User: What chemical problem does this site on ribosome-binding factor A, from a Phycisphaerae bacterium, pose for a 63-residue minibinder?

Target: MSIRTEKIGSLIRRIVSETLLREVSDPRIDGLVSITKVEVTADLREARVYVSLLGNKNPAPTVLEGLRSATHRFHRELKEQLTMRTVPHVSFHLDESLKKEADVLRKIDEAMGRVPPSEAADDPVADKD

Starting binder: SELQYEIDLRIENAELYAKFKKYEKAVQMLTFAIESKRDKLSKETLEKLLRMRAEYQALFDAQ

Predicted complex (target, then binder):
């Protein structure tokens, strides 16, 4: 809510997004991953990093585990690039506000034969969309 | 607006993928934006997305 935590959140979003694309090659992180927002706690000790997943073959929990396995890389880059004495601890969360659009488009891609079906996203809603 | 936020997000992420030479993923991101919002996009926005995607596709093909 403060301008300070919003500014730090924006910086963390940029640093994490670039670090992910530059340094992280975990095979659990397939498809497209976007950092949509970062919420920093008022005490500046935690940063909740929200991600949007598109076109992933792996289920969301598996992709999130891949992101979490690289936490040391994200923290190292934050320590190097932020001028803060204490770097917030990063945690990764699925951005649920965009999930419906991702599910719709994955089904469109599957119908067109461009992306193999995701096991988790296909089964529960196949008859609705 | 929410539409403009989503479009700006997809453009930003496509440019990030392209910055690190991940052109296939840049094309995929732009394809997602086009297909998910086709009926809601202005002609100007749609043409921009199509032009960006064509550029990144050409870069991918040249690899």
């Amino acid at each position: 809510m403060s301008i300070r935590t919003e500014k730090i959140g924006s910086l963390i979003r940029r640093i994490v997004s670039e670090t992910l694309l530059r340094e992280v090659s975990d095979p659990r992180i397939d498809g497209l991953v976007s950092i949509t927002k970062v919420e920093v706690t008022a005490d500046l000790r935690e940063a909740r990093v929200y991600v949007s997943l598109l076109g992933n073959k792996n289920p969301a929990p598996t992709v999130l585990e891949g992101l979490r396995s690289a936490t040391h890389r994200f923290h190292r880059e934050l320590k190097e690039q932020l001028t803060m004495r204490t770097v917030p601890h990063v945690s990764f969360h699925l951005d649920e506000s965009l999930k419906k659009e991702a599910d719709v488009l994955r089904k469109i891609d599957e119908a067109m034969g461009r992306v193999p079906p995701s096991e988790a996203a296909d089964d529960p809603v196949a008859d609705k969309d | 607006s929410e539409l403009q936020y989503e479009i700006d997000l997809r453009i930003e992420n496509a440019e990030l993928y392209a910055k690190f030479k991940k052109y296939e993923k840049a094309v995929q991101m732009l394809t997602f934006a086009i297909e998910s919002k086709r009926d809601k996009l202005s002609k100007e926005t749609l043409e921009k997305l199509l032009r960006m995607r064509a550029e990144y596709q050409a870069l991918f093909d040249a690899q």

Model: The site spans strands and flanking helices, mixing exposed leucines with hydroxyl groups, backbone polar atoms and charges. A binder has to cover the greasy parts without leaving buried polar groups unpaired. All the complexes here are computer models, and the binding outcomes are predicted from them, not measured.

User: The first candidate carries Glu2Pro and Phe32Tyr. Binder Glu2 has no lasting contact, while Phe32, in the second helix, rests on target Leu54, Glu101 and Leu105. What happens?

Model: It is a better predicted binder and becomes the template. Tyr32 lies against target Leu32, Leu54, Gly55 and Leu105 and hydrogen-bonds to Asp109, while Pro2 stays clear. A ring that also offers a hydroxyl may suit this mixed surface, though neither mutation is tested alone.

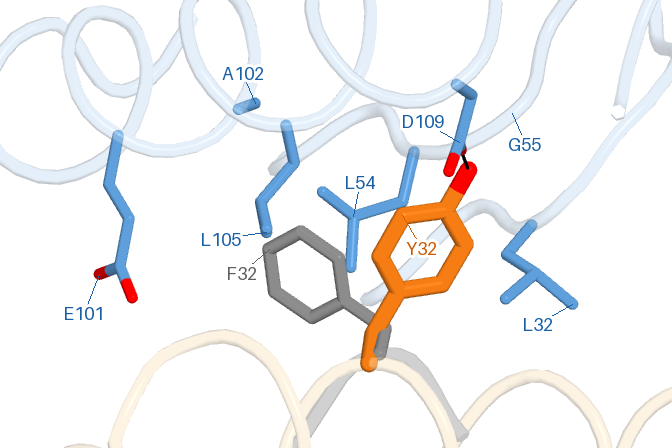
Phe32Tyr near target Leu54, Leu105 and Asp109, with the old side chain gray, the new one orange and target residues blue. In every panel, a dashed line is a polar contact in that particular model; only those that persist from model to model count as bonds in the text.

User: What about Glu6Ala with Arg10His, in the first helix? Glu6 sits near the like-charged target Glu101, and Arg10 grazes Ser34, Ser52, Leu54 and Leu98.

Model: By the model, this is less likely to bind. Ala6 only brushes target Glu101, and His10 brushes Leu54 and Glu101. Any relief of repulsion may be outweighed by losing arginine's reach.

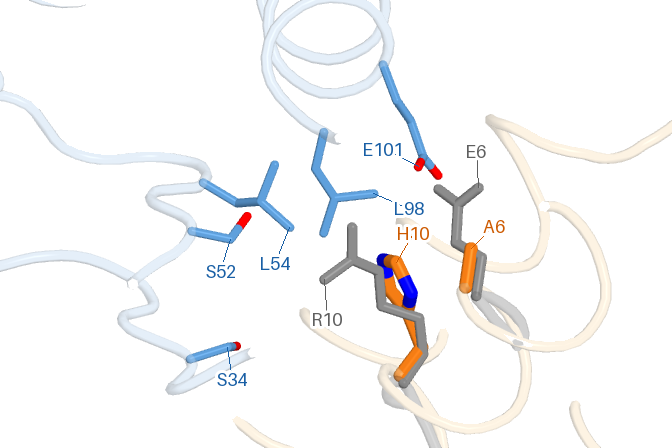
Arg10His and Glu6Ala near target Leu54, Leu98 and Glu101.

User: And Leu9Tyr with Lys37Arg? Leu9 leans on target Thr36, and Lys37 forms a salt bridge with Glu101.

Model: The pair is predicted to destabilize the complex greatly. Arg37 keeps the bridge and Tyr9 touches target Ser34, Thr36 and Leu98, but binder Tyr5 and Lys25 lose their hydrogen bonds to the target's backbone. The bulkier ring may crowd the strand.

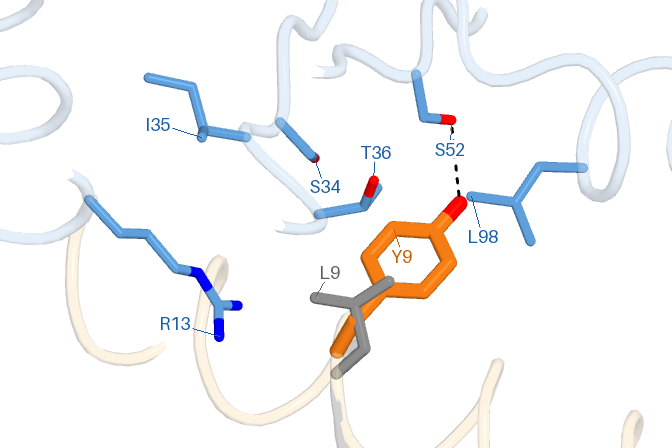
Leu9Tyr beside target Ser34, Thr36 and Leu98.

User: How do Glu6Asp and Glu12Gln fare? Glu6 is near target Glu101, and Glu12 pairs with Arg13.

Model: They give a poorer predicted binder. Asp6 makes no stable contact, and Gln12 reduces the salt bridge with target Arg13 to a hydrogen bond, probably a weaker attraction.

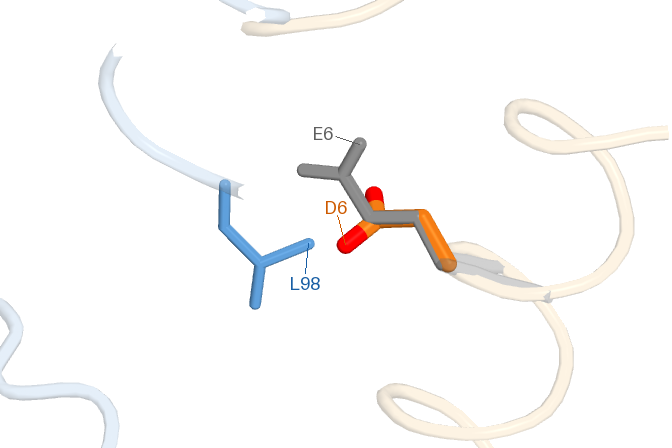
Glu6Asp near target Leu98, with the old binder overlaid on the new pose.

User: Suppose Leu9Tyr comes with Ser36Ala. Leu9 touches target Thr36, while binder Ser36 hydrogen-bonds to Glu101 and touches Leu105.

Model: The model makes binding much less likely. Ala36 keeps only target Leu105, Tyr9 merely skims the strands, and binder Tyr5 again loses its backbone bond. That repeated loss suggests tyrosine fits position 9 badly.

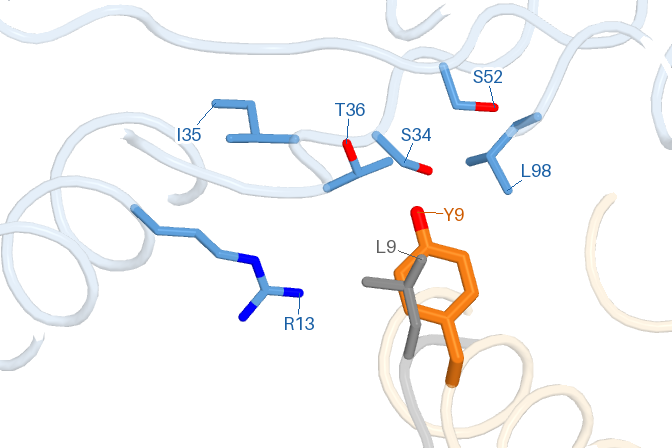
Leu9Tyr beside target Ser34, Thr36 and Ser52.

User: What follows from Arg10Glu and Glu12Pro? Arg10 lightly touches the target's strands, and Glu12 bridges to its Arg13.

Model: A far poorer predicted binder. Neither new residue holds a contact, and the binder changes position. Proline removes the charge pair and probably distorts the first helix.

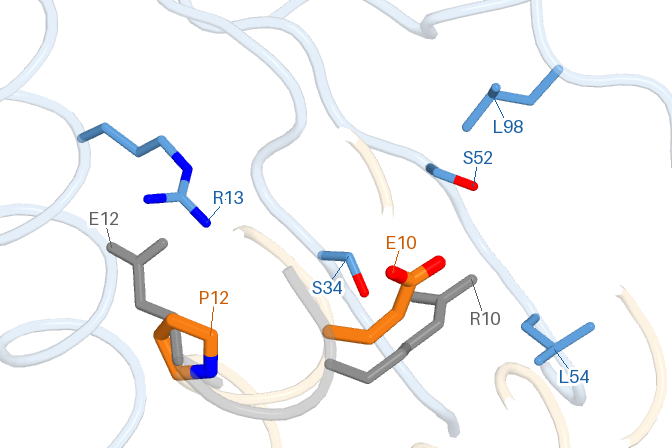
Arg10Glu and Glu12Pro near target Arg13, Ser34 and Leu54.

User: Take Glu35Gln and Lys37Tyr. The old residues form salt bridges with target Arg114 and Glu101, respectively.

Model: This candidate is less likely to bind, by the model. Neither replacement engages the target, so the loss of both charge pairs is a plausible cause.

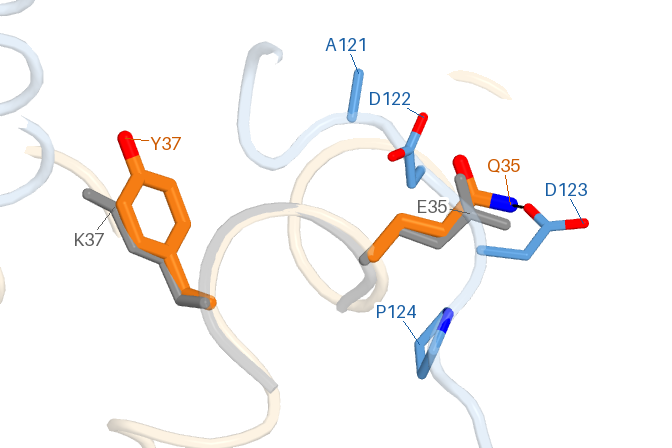
Glu35Gln and Lys37Tyr with target Ala121 to Pro124, the old binder overlaid on the new pose.

User: And Arg10Asn with Leu16Met? Arg10 skims the target's strands, while Leu16 nestles against its Ser17 and Leu21.

Model: Together they are predicted to destabilize the complex. Asn10 has no steady partner, Met16 meets target Glu18 and Leu21, and the pose moves. Asparagine may be too short, or methionine may seat differently against the helix.

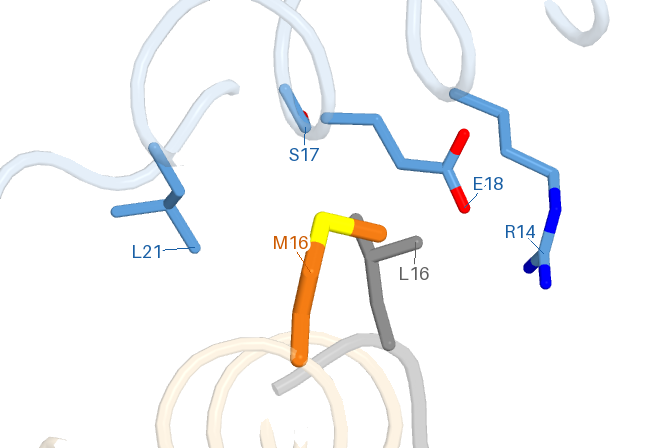
Leu16Met beside target Ser17, Glu18 and Leu21.

User: What of Asn13Thr and Asp39Asn? Binder Asn13 touches and hydrogen-bonds to target Ser34, and Asp39 has no regular contact.

Model: The model finds this more likely to bind, so it becomes the template. Thr13 keeps both interactions with target Ser34, Asn39 stays clear, and binder Met29 gains contact with target Leu54. Threonine may fit the strand more snugly, but the contacts do not settle which mutation helps.

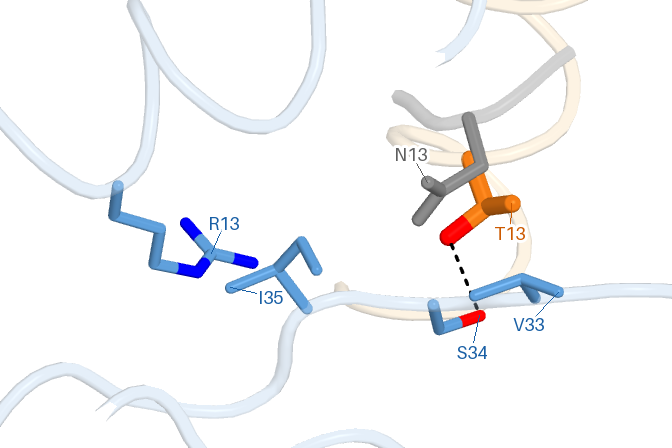
Asn13Thr beside target Val33, Ser34 and Ile35.

User: How about Arg10Met with Tyr32Phe? In this template Arg10 rests on target Leu54. Tyr32 contacts Leu54, Glu101, Val104, Leu105 and Ile108, and hydrogen-bonds to the Glu101 backbone.

Model: It is a much poorer predicted binder. Met10 loses contact, and Phe32 retains only target Leu54. The hydroxyl may be what holds the ring against the target's helix.

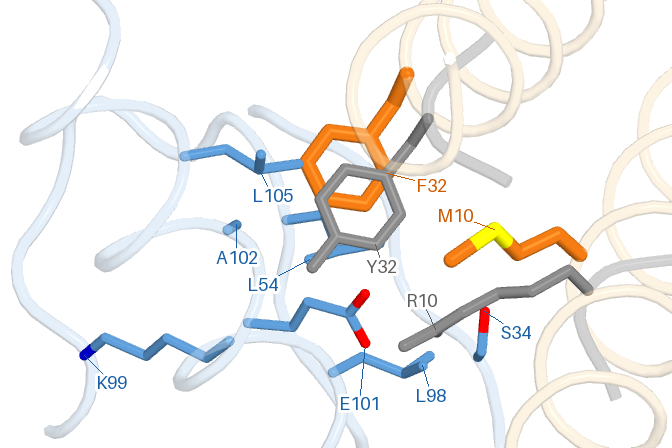
Tyr32Phe and Arg10Met near target Leu54, Glu101 and Leu105.

User: And Glu24Pro with Glu35Asp? Glu24 lies against target Met112, and Glu35 against Val104.

Model: Binding becomes less likely in the model. Both contacts vanish and the binder shifts. Glutamate's longer carbon chain probably reaches nonpolar surface that these replacements miss.

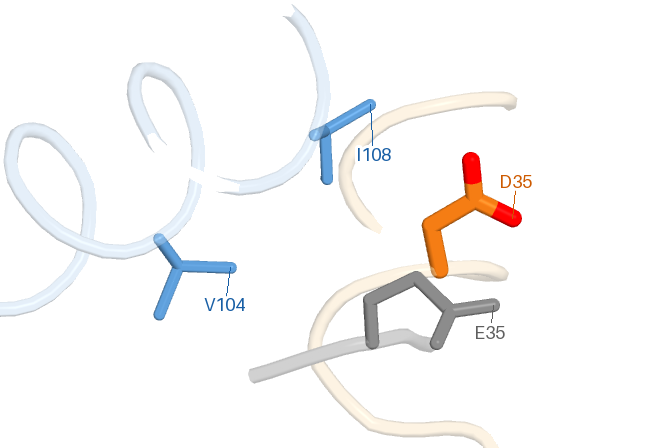
Glu35Asp near target Val104 and Ile108.

User: What do Glu24His and Tyr32Asn do? Glu24 touches target Met112, and Tyr32 spans from Leu54 to the helix carrying Leu105.

Model: They are predicted to destabilize the complex severely. His24 finds no partner, Asn32 keeps only target Leu54, and the pose changes, costing binder Lys25 its backbone bond. Polarity without a large ring seems insufficient at position 32.

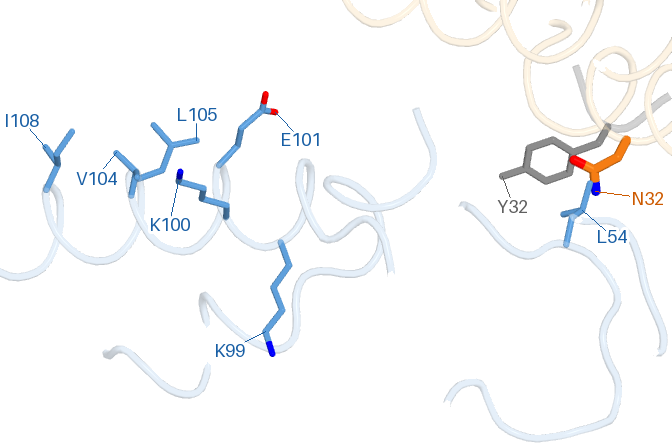
Tyr32Asn near target Leu54, Glu101 and Leu105.

User: Consider Glu6Gln with Tyr32Phe. Glu6 now rests on target Leu98, and Tyr32 bonds to the Glu101 backbone.

Model: The result is a poorer predicted binder. Gln6 preserves its contact, whereas Phe32 again holds only target Leu54, and binder Lys25 loses its backbone bond. This points toward the missing hydroxyl without isolating it.

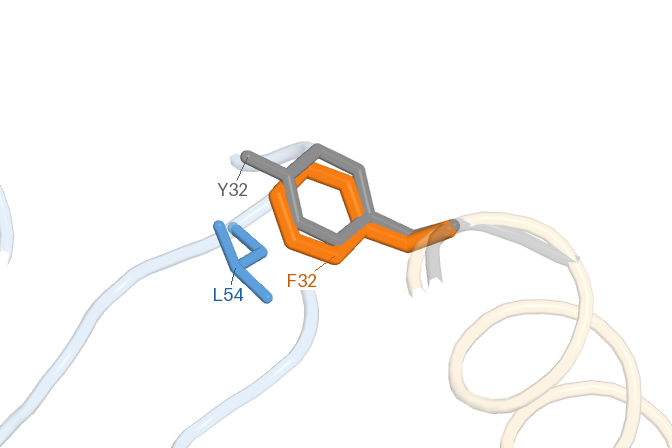
Tyr32Phe beside target Leu54, with the old binder overlaid on the new pose.

User: What about Tyr17Arg and Thr31Phe? Tyr17 covers target Leu21 and Leu32 and hydrogen-bonds to the Val33 backbone, while Thr31 touches Ile108.

Model: By the model, this is far less likely to bind. No reliable pose emerges, so new contacts cannot be described. A charge among leucines, or extra bulk beside target Ile108, could be responsible.

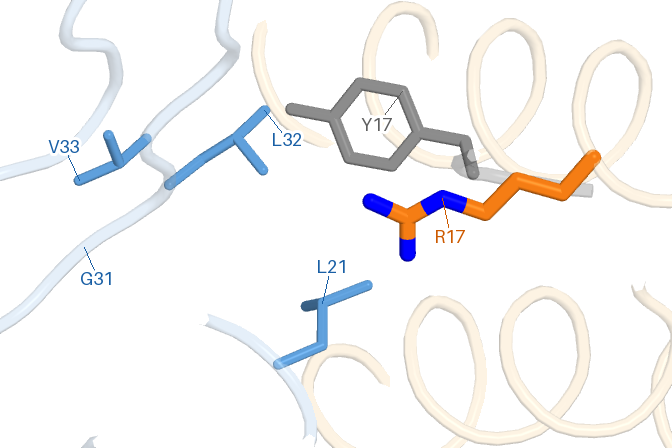
Tyr17Arg with target Leu21, Leu32 and Val33.

User: And Tyr17Phe with Tyr32Phe? The old tyrosines bond to the target's backbone at Val33 and Glu101, respectively.

Model: A large destabilization of the complex is predicted. Phe17 still covers target Leu21 and Leu32, and Phe32 touches Leu54, but both hydrogen bonds disappear and the binder moves. The hydroxyls probably help fix its orientation.

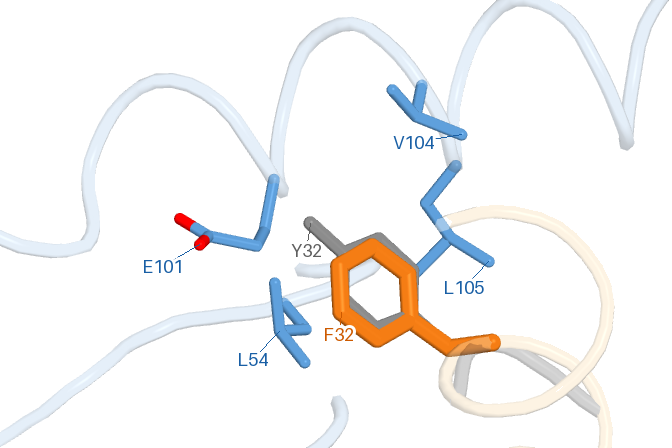
Tyr32Phe near target Leu54, Glu101 and Leu105, with the old binder overlaid on the new pose.

User: How do Tyr32Ile and Glu35Phe compare with the template? Tyr32 links target Leu54 to the nearby helix, where Glu35 touches Val104.

Model: They make a poorer predicted binder. In a shifted pose, Ile32 touches target Leu54 and Leu105, and Phe35 reaches Ile108, Ala120 and Ala121. The new nonpolar contacts apparently cannot replace tyrosine's reach and hydrogen bond.

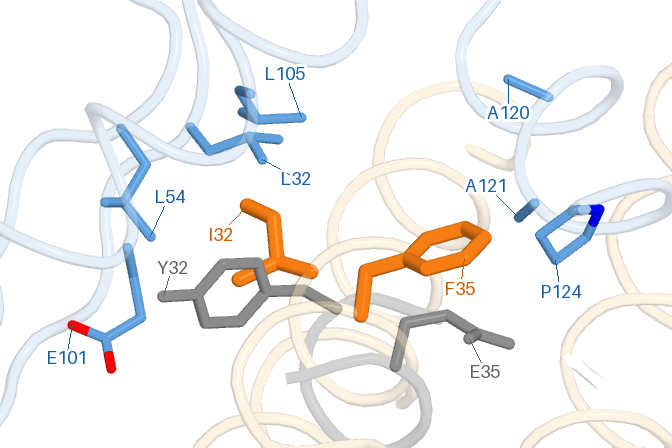
Tyr32Ile and Glu35Phe near target Leu54, Leu105, Ala120 and Ala121.

User: What happens with Phe20Leu and Glu35Met? Phe20 lies across target Glu18, Leu21 and Arg22, and Glu35 meets Val104.

Model: The model rates binding much less likely. Leu20 loses target Glu18, Met35 moves to Ile108, and binder Lys25 gives up its backbone bond as the pose shifts. A broad ring may cover this helix better than leucine can.

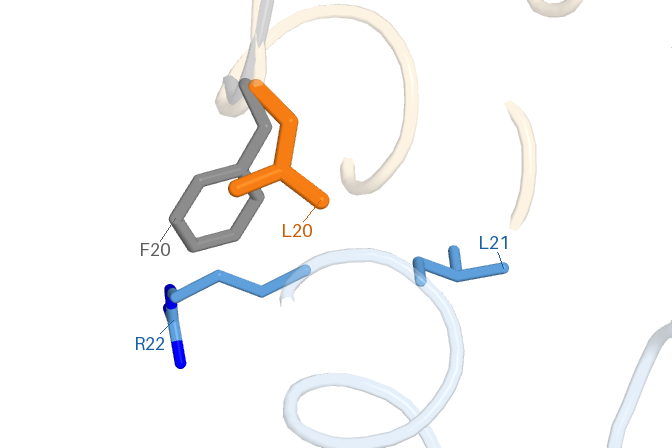
Phe20Leu beside target Leu21 and Arg22, with the old binder overlaid on the new pose.

User: And Glu6Gln with Tyr32Val? Glu6 touches target Leu98, while Tyr32 reaches both Leu54 and the helix opposite.

Model: This is a far poorer predicted binder. Gln6 stays on target Leu98, but Val32 touches only Glu101 and Leu105. Phenylalanine costs less alongside the same Glu6Gln, suggesting that ring size matters as well as the hydroxyl.

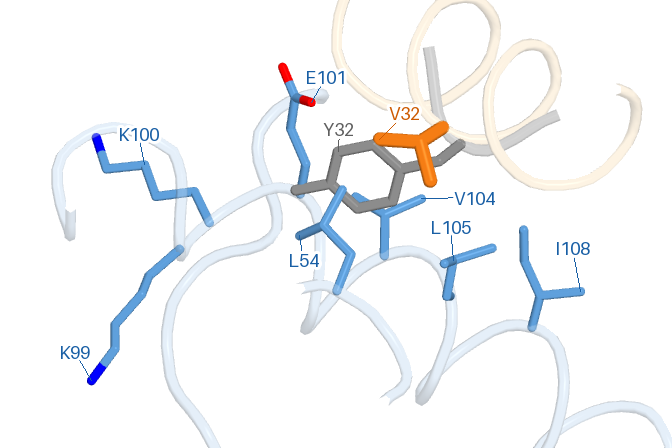
Tyr32Val near target Leu54, Glu101 and Leu105.

User: What about Leu16Trp and Glu24Tyr? Leu16 lightly brushes target Ser17, Glu18 and Leu21, and Glu24 rests on Met112.

Model: The mutations are predicted to destabilize the complex strongly. Trp16 contacts target Leu21, Tyr24 has no steady partner, and the binder shifts, breaking the Lys19 salt bridge and the Lys25 backbone bond on its side. Tryptophan may be too large for this space.

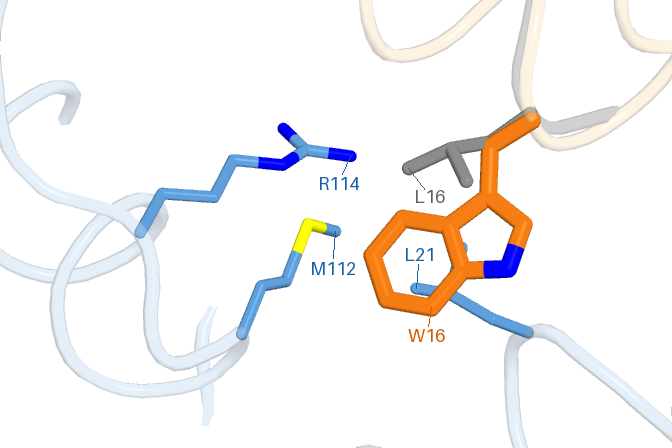
Leu16Trp with target Leu21, Met112 and Arg114, the old binder overlaid on the new pose.

User: Which design comes out best overall?

Model: The template carrying Glu2Pro, Asn13Thr, Phe32Tyr and Asp39Asn. It is a far better predicted binder than the start, with a confidently modelled interface.

Final binder: SPLQYEIDLRIETAELYAKFKKYEKAVQMLTYAIESKRNKLSKETLEKLLRMRAEYQALFDAQ

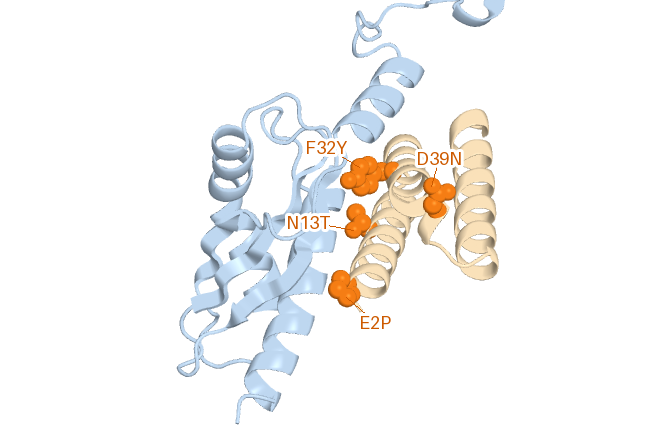
The final complex, with the target pale blue, the binder pale orange and side chains that differ from the start as orange spheres.

User: What does this target want from a binder?

Model: The predictions favor aromatic cover for its leucines, secured by hydrogen bonds to its backbone. Binder Tyr17 supplies both at target Leu21, Leu32 and Val33, as does Tyr32 at Leu54, Leu105 and Glu101. Binder Phe20 and Met29 extend the nonpolar cover, while Tyr5 and Lys25 bond to the backbone of target Thr36 and Gly31.

Along the target's strands, the models favor leucine at binder position 9, a long arginine at 10 and a small hydrogen-bonding residue at 13. At the edges they favor binder Glu12 and Lys19 opposite target Arg13 and Glu18, and glutamates at binder positions 24 and 35.

They argue against removing the hydroxyl from binder Tyr17 or Tyr32, shrinking the rings at 20 or 32, adding bulk at 9 or 16, and placing proline at 12 or 24. Since the mutations come in pairs, these preferences for single positions remain inferences.